# A helical minibinder against a DNA alkylation repair protein

Target, a DNA alkylation repair protein: MTHLQEELFKLQDTAYRDFHSSLMPGVDKEAVIGVRTPVLRAFAKKFSKTEEAEQFMTELPHKYYEENNLHMMLIAQIKDYNMCVSETEKFLPYIDNWATCDSPLPKCFDKNKEDIIVRAKNWIATDDTYVKRYGMGVMMRLFLDEDFKEEYIQLVAGVKSEEYYVNMMIAWYMATALAKQWDAAIPYIQEHRLSEWVHRKSIQKAVESYRITPEQKDYLKGLR

Starting binder, 84 residues: MKLSYDDVIEIFYELLQDIIKNGGKNAKKYIKKLKKVEPEDLAQFLREVFESDDPLEEARSLLKARGFTPKEIKIIIKAMKKYQ

Modelled complex:
Amino acid sequence: MTHLQEELFKLQDTAYRDFHSSLMPGVDKEAVIGVRTPVLRAFAKKFSKTEEAEQFMTELPHKYYEENNLHMMLIAQIKDYNMCVSETEKFLPYIDNWATCDSPLPKCFDKNKEDIIVRAKNWIATDDTYVKRYGMGVMMRLFLDEDFKEEYIQLVAGVKSEEYYVNMMIAWYMATALAKQWDAAIPYIQEHRLSEWVHRKSIQKAVESYRITPEQKDYLKGLR
Amino acid sequence: MKLSYDDVIEIFYELLQDIIKNGGKNAKKYIKKLKKVEPEDLAQFLREVFESDDPLEEARSLLKARGFTPKEIKIIIKAMKKYQ
């Protein structure tokens, strides 16, 4: 074991490990240490100041789930956009599960929307399940409000995949778009422009949301 | 979205402990029903709830759509008020 791995095992909570691992079917249970989230976050804050952290970020792939989440926490602390997005792109191919993939976006992306949109489009175009999912996540989190363009729905809705976690992200995106950009999103449902599975899942997620009005929910149910 | 999946699971873990402590004879039943939600859907649910302007109404809407009874929703919402 590495020195970092030994330190993480000192923070293990075995009851939490059993609970947490039972909810991550895409992650090997032997790869889960069981570090409570506030504890891991406090560790990451101290660890980020060390030379060991710089070495850690280059030693890919990581063995443990908590190491992958620690890596995402370290990326999120990078203030310089060019460094932040560079480290993101180096790490994305090593993401092996949806939970790590769904980590919060680095704050540096918010102020660099002209560049991050180009990178997200490139990520969506890859064959890698979690690189593609991450790119769609950027579209959903940053480009459905004031920076929205109709072409972004077309890009995400046009993704074809046999991967469950890609199709689930398309459905999540569409439900969010129905809530935030109804007029632009509703034609995709009305005209059946999505796969049958994504169509039904999108409607399911939308009707579950408080932000979709009762009238809109009734309308969507008729389009199932 | 500011919450990671691990943040969501941490909140869920704490919520389940509160339901166990305060839920009486029916606590295990409610926990079992909450655990039947597919993990990714659960993560999305908890993120939408805790990042919402009206977390309790978002939770009510989702739980109702998932077939939770008014009694079950009341108990879950009561436990969730701790985390606003």

The site combined exposed hydrophobic side chains with charged patches. Binder helix 1 lay along target Tyr16, Phe19 and Leu23 and reached the segment from Arg36 to Pro38. Helix 3 faced target Trp98, Trp172 and Lys205, while helix 4 met Glu208, Ser209 and Tyr210.

All structures and outcomes here are computed predictions, not laboratory measurements. Each variant was made from, and compared with, the best design so far, called the template.

## 1. E14R

The E14R variant was predicted to bind about as tightly as the template, and was not kept. In helix 1, Glu14 had formed a salt bridge with target Arg36, whereas arginine put a positive charge beside it. Tolerance of this reversal suggests that the bridge contributed little.

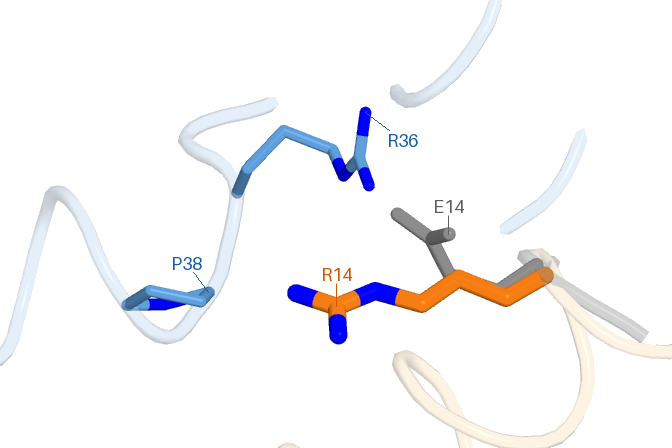
E14R with target Arg36 and Pro38, showing the old side chain in gray, the new one in orange and target residues in blue. Dashes in these pictures mark polar contacts in a single prediction; the description keeps to bonds found in a majority of the models.

## 2. E58A

Between the template and the E58A variant, neither emerged as the better predicted binder, so the template stayed. Glu58, in helix 4, had touched target Ser209 and Tyr210 and hydrogen-bonded to the Tyr210 backbone. Alanine retained only contact with Tyr210, implying that the other interactions were dispensable.

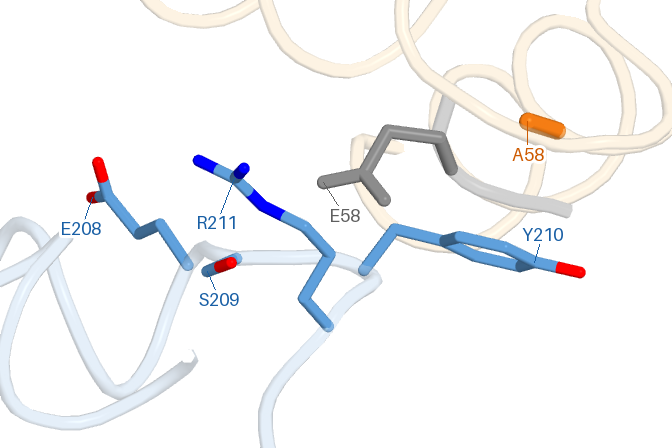
E58A beside target Glu208, Ser209, Tyr210 and Arg211.

## 3. K2L

Carrying K2L, the binder formed a weaker predicted interaction than the template did. Lysine and leucine alike only grazed target Pro104 from the N-terminal loop, so local contacts did not explain the loss. Farther away, binder Glu48 gained contacts while Ser61 lost its hold on target Tyr210 and Lys217. Lys2 was retained.

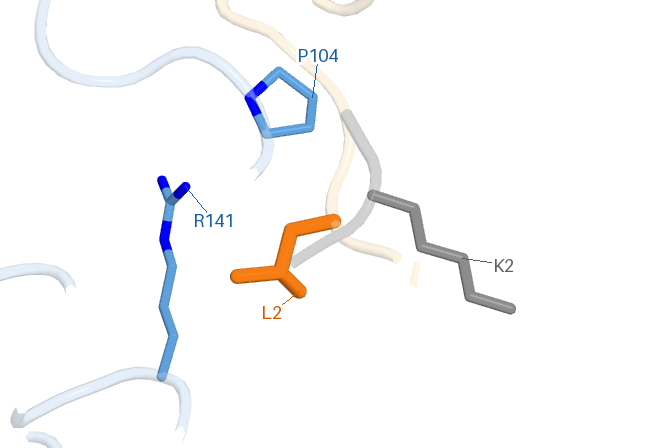
K2L near target Pro104 and Arg141.

## 4. Y13W

The Y13W variant's affinity was estimated to be close to that of the template, which remained in place. Both aromatic side chains reached from helix 1 to target Tyr16 and Phe19, but tryptophan exchanged contact with Arg36 for contact with Ala15. This surface apparently had room for a larger ring without rewarding it.

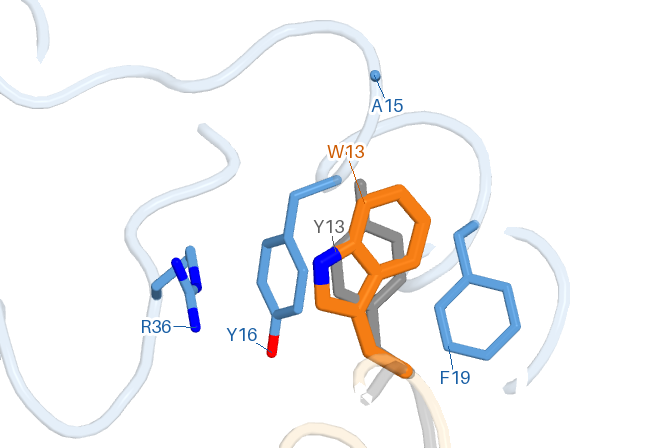
Y13W with target Ala15, Tyr16, Phe19 and Arg36.

## 5. E51D

With E51D present, the binder's predicted hold tightened, and this variant became the template. Glu51, in helix 3, had made no lasting target contact, and the shorter aspartate merely brushed target Tyr210 and Arg211.

The benefit may have been indirect. Binder Tyr13 gained contact with target Ala15 and a hydrogen bond to the Tyr16 backbone, and binder Ile31 met target Phe19. Among the contacts lost was the bridge from binder Glu14 to target Arg36.

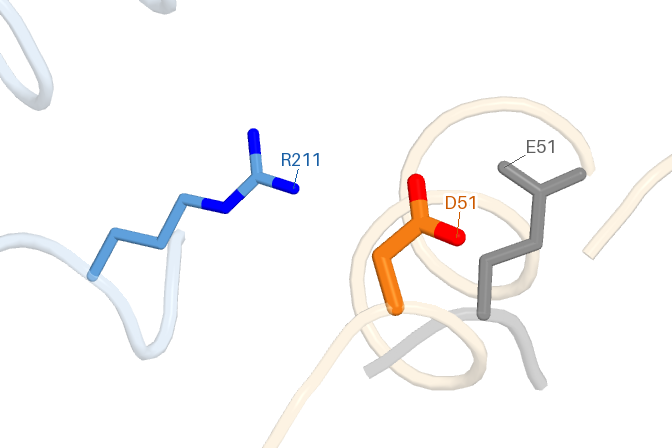
E51D beside target Arg211.

## 6. E10Q

As for E10Q, predicted binding was far looser, and the change was discarded. Glu10, in helix 1, had formed a salt bridge with target Arg36 and hydrogen bonds with Tyr16 and the Thr37 backbone. Glutamine, similar in size but neutral, still touched Arg36 and Pro38 but made none of these bonds. The carboxylate therefore seemed central to this polar network.

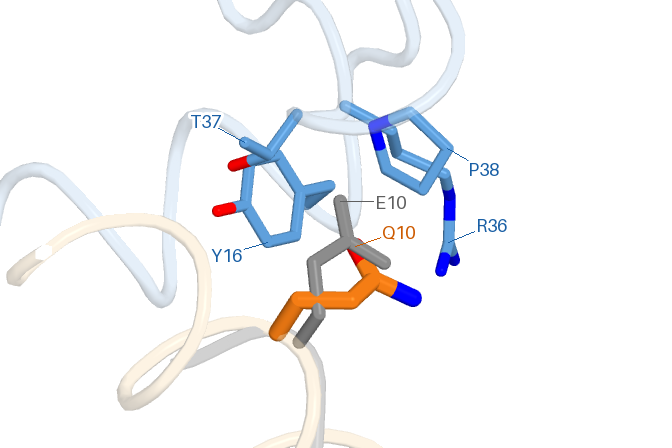
E10Q with target Tyr16, Arg36, Thr37 and Pro38.

## 7. Y5L

The Y5L variant was predicted to bind far less tightly than the template and was set aside. Leucine preserved this helix 1 position's contacts with target Trp98 and Ala99, but its side chain could not replace tyrosine's hydrogen bond to the Leu23 backbone. Hydrophobic contact alone appeared insufficient. Binder Ile31 also parted from target Phe19.

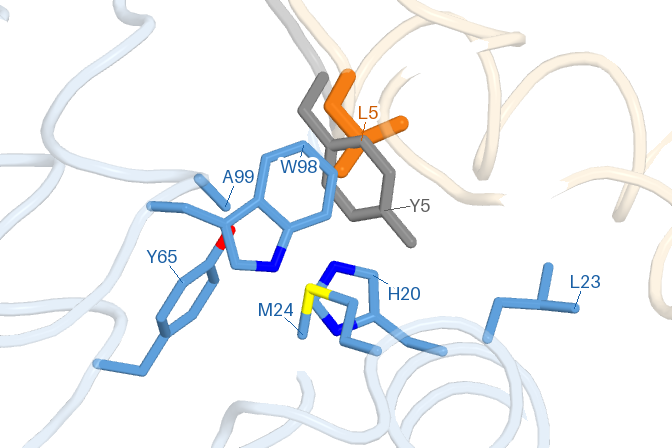
Y5L among target His20, Leu23, Met24, Tyr65, Trp98 and Ala99.

## 8. E40I

Of the template and the E40I variant, the better predicted binder by a wide margin was the variant, which became the new template. Glu40, in helix 3, had lain against target Trp98, Tyr165 and Met168 while forming a salt bridge with Arg133. Isoleucine kept only the aromatic neighbours, and binder Arg47 also lost its bridge to target Asp102.

Removing water from a carboxylate is costly, so a hydrocarbon side chain plausibly suited this largely nonpolar patch well enough to outweigh the lost ion pairs.

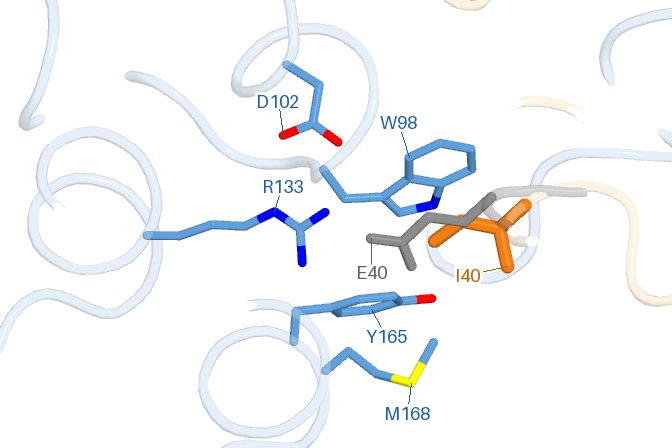
E40I among target Trp98, Asp102, Arg133, Tyr165 and Met168.

## 9. L62F

Carrying L62F, the binder made a weaker modelled interaction, and the template stood. Leu62, in helix 4, had scarcely reached target Glu208. Phenylalanine rested against it, and their backbones formed a hydrogen bond. However, binder Tyr13 lost its contact with target Ala15 and its bond to the Tyr16 backbone, suggesting that the added bulk was accommodated at a cost elsewhere.

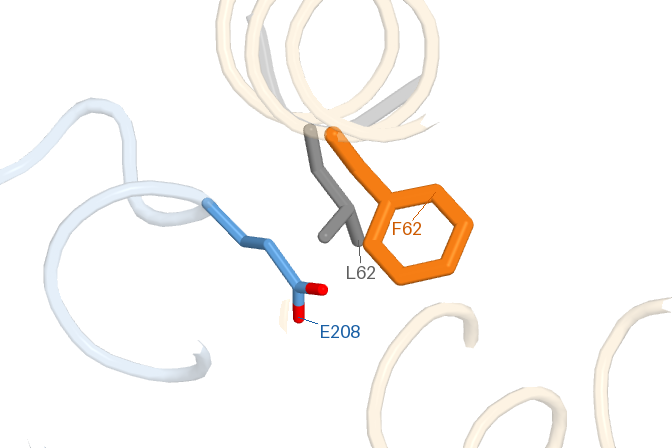
L62F beside target Glu208, with the old binder laid onto the new pose.

## 10. E48R

The E48R variant's affinity was estimated to be far below the template's, so Glu48 stayed. This helix 3 glutamate had lain against target Trp172 and hydrogen-bonded to it. Arginine instead engaged the target's Lys205 backbone, Glu208 and Ser209. Even with a salt bridge to Glu208, these new partners apparently could not compensate for leaving Trp172 and for the accompanying loss of contacts at binder Tyr13.

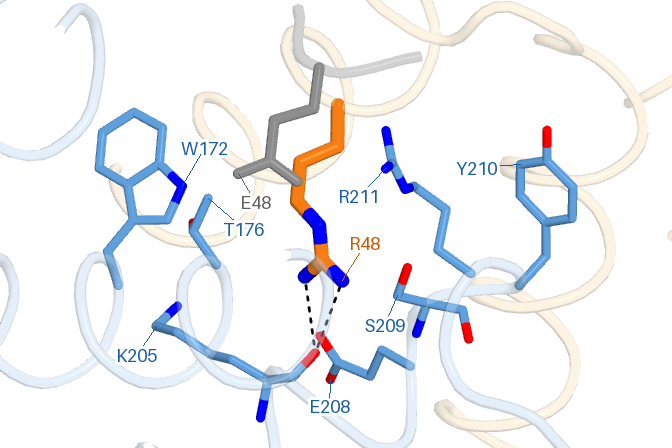
E48R with target residues including Trp172, Lys205, Glu208 and Ser209.

## 11. E38D

Once E38D was present, the computed hold on the target tightened, and the change joined E51D and E40I in the template. Glu38, in the loop before helix 3, had skimmed target Lys201 and Gln204, whereas aspartate had no persistent partner. Nearby, binder Ile40 exchanged target Tyr165 for Pro25. Aspartate often stabilizes the start of a helix, which may have helped, but the contacts gave no clear explanation.

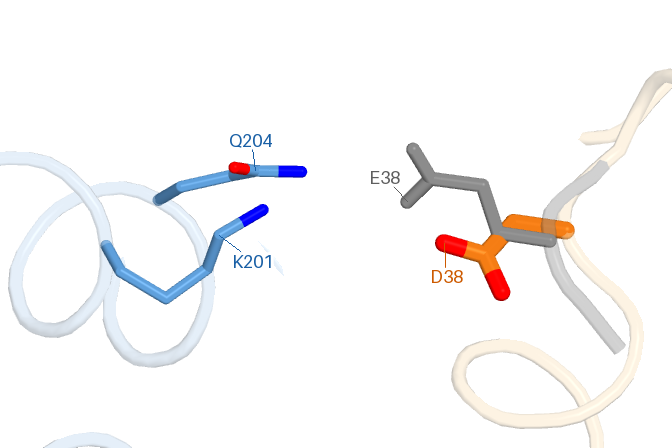
E38D with target Lys201 and Gln204.

## 12. V49I

In the case of V49I, predicted binding was much looser, and valine was retained. Val49, in helix 3, had rested against target Tyr210. Isoleucine, although larger, failed to maintain that contact, and binder Ile31 and Ile40 lost target Phe19 and Pro25, respectively. The extra carbon may have disturbed how the helices sat on the target.

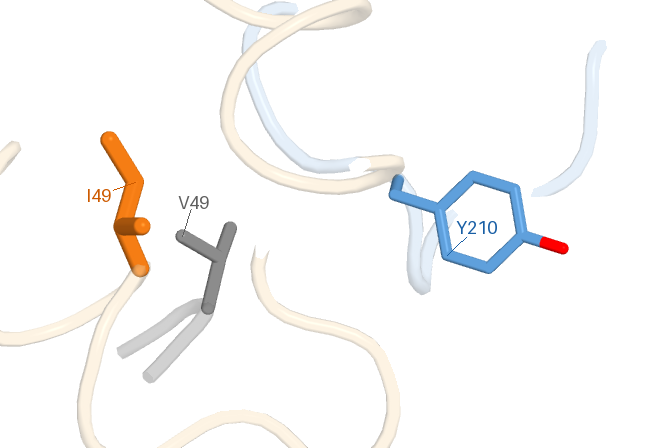
V49I beside target Tyr210.

## 13. L16V

The L16V variant was modelled as binding much less tightly than the template and was dropped. Valine still touched target Phe19 from helix 1, but the binder shifted, and its Ile31 and Leu34 both lost that ring. A shorter, β-branched side chain probably supported the hydrophobic cluster around Phe19 less well.

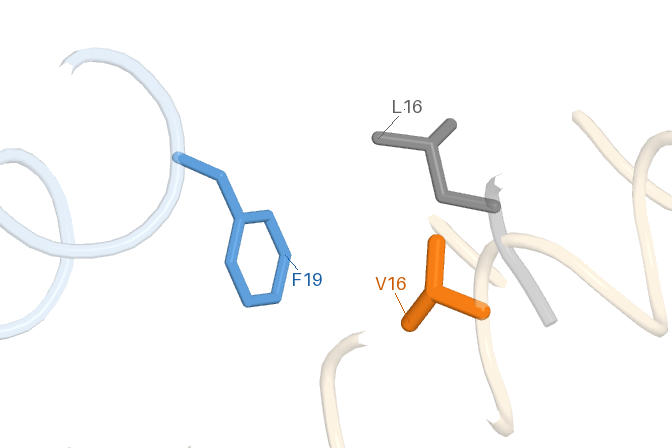
L16V beside target Phe19.

## 14. E10D

Between the template and the E10D variant, the prediction strongly favored the template, which was kept. Aspartate preserved the salt bridge to target Arg36 and the bond to the Thr37 backbone, but lost Tyr16, and the binder moved on the target. Together with E10Q, this suggested that position 10 needed both glutamate's charge and its reach.

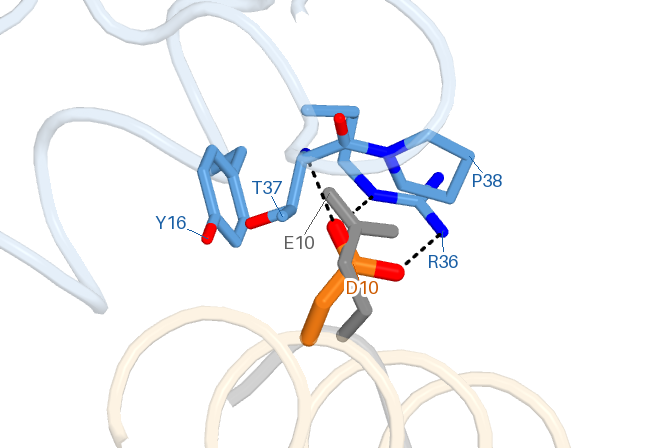
E10D with target Tyr16, Arg36, Thr37 and Pro38.

## 15. R66K

Carrying R66K, the binder formed a far weaker predicted interaction, so Arg66 remained. Both residues made a salt bridge from helix 4 to target Glu208, and that contact could not explain the difference. The binder nevertheless shifted, losing contacts at Tyr13 and Ile31. Arginine's broader guanidinium group may have supported a geometry that lysine did not.

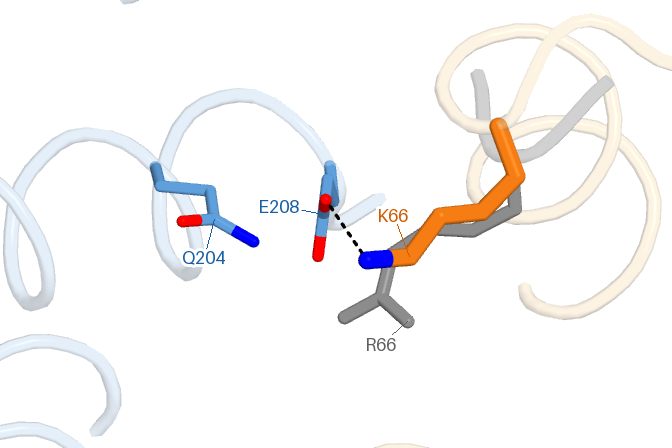
R66K with target Gln204 and Glu208, the old binder superimposed on the new pose.

## 16. Y5H

The Y5H variant's affinity was estimated to be much lower than the template's, and the change was not adopted. Histidine touched target Met24, Trp98 and Ala99, but the hydrogen bond to the Leu23 backbone disappeared and the pose changed. Since leucine had lost the same bond, tyrosine's long reach to a hydroxyl group seemed to be the important feature.

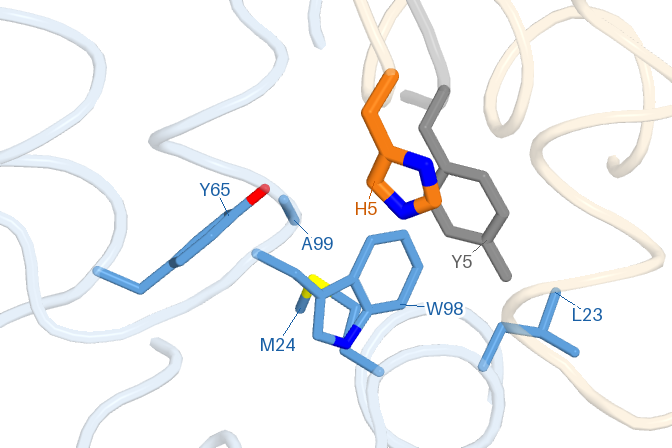
Y5H among target Leu23, Met24, Tyr65, Trp98 and Ala99.

## 17. L16F

With L16F present, the predicted hold loosened greatly, leaving the template unchanged. Phenylalanine still met target Phe19, but the binder settled differently: its Ile31 left Phe19, and its Tyr13 lost the bond to the target Tyr16 backbone. Both a smaller and a larger hydrophobic residue had fared poorly, pointing to a preference for leucine's shape.

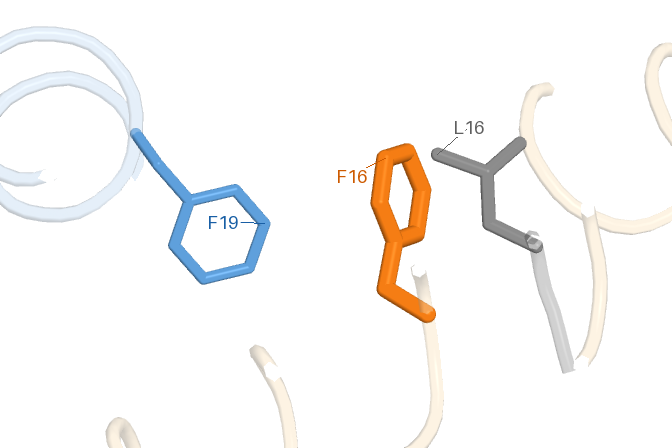
L16F beside target Phe19, with the old binder laid onto the new pose.

## The resulting design

The best design carried E38D/E40I/E51D. It was predicted to bind far better than the starting binder, and its interface was modelled with confidence.

Final binder: MKLSYDDVIEIFYELLQDIIKNGGKNAKKYIKKLKKVDPIDLAQFLREVFDSDDPLEEARSLLKARGFTPKEIKIIIKAMKKYQ

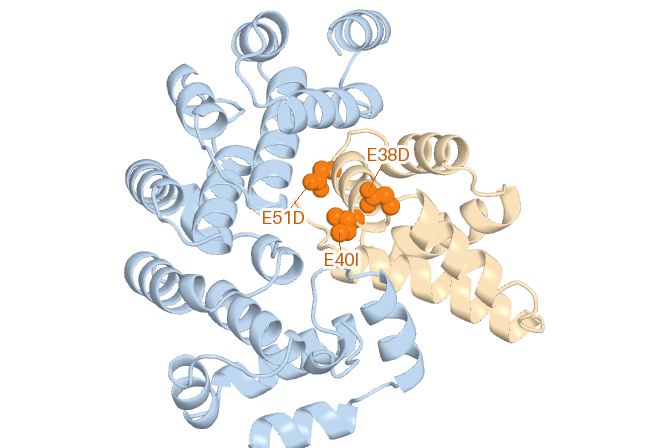
The whole final complex, with the target in pale blue, the binder in pale orange and the E38D/E40I/E51D side chains as orange spheres.

## What this target wants from a binder

On helix 1, the predictions favored precisely placed polar groups: Tyr5 to reach the target Leu23 backbone, and Glu10 to link target Tyr16, Arg36 and Thr37. Around target Phe19, they favored a fitted hydrophobic cluster that included binder Leu16, Ile31, Leu34 and an aromatic residue at position 13. Loss of the Ile31 contact, or of Tyr13's bond to the target backbone, repeatedly accompanied weaker predicted binding.

Elsewhere, they favored nonpolar isoleucine at binder position 40 against target Trp98, glutamate at 48 against Trp172, valine at 49 against Tyr210 and arginine at 66 against Glu208. Aspartate was preferred to glutamate at the peripheral positions 38 and 51, for reasons that remained uncertain.

The predictions argued against neutralizing or shortening binder Glu10, replacing Tyr5, resizing Leu16, reversing the charge at 48, enlarging 49 or 62, and placing leucine at 2 or lysine at 66. Salt bridges alone were a poor guide: the largest predicted gain came despite losing them, and several large losses came with a bridge preserved or newly formed.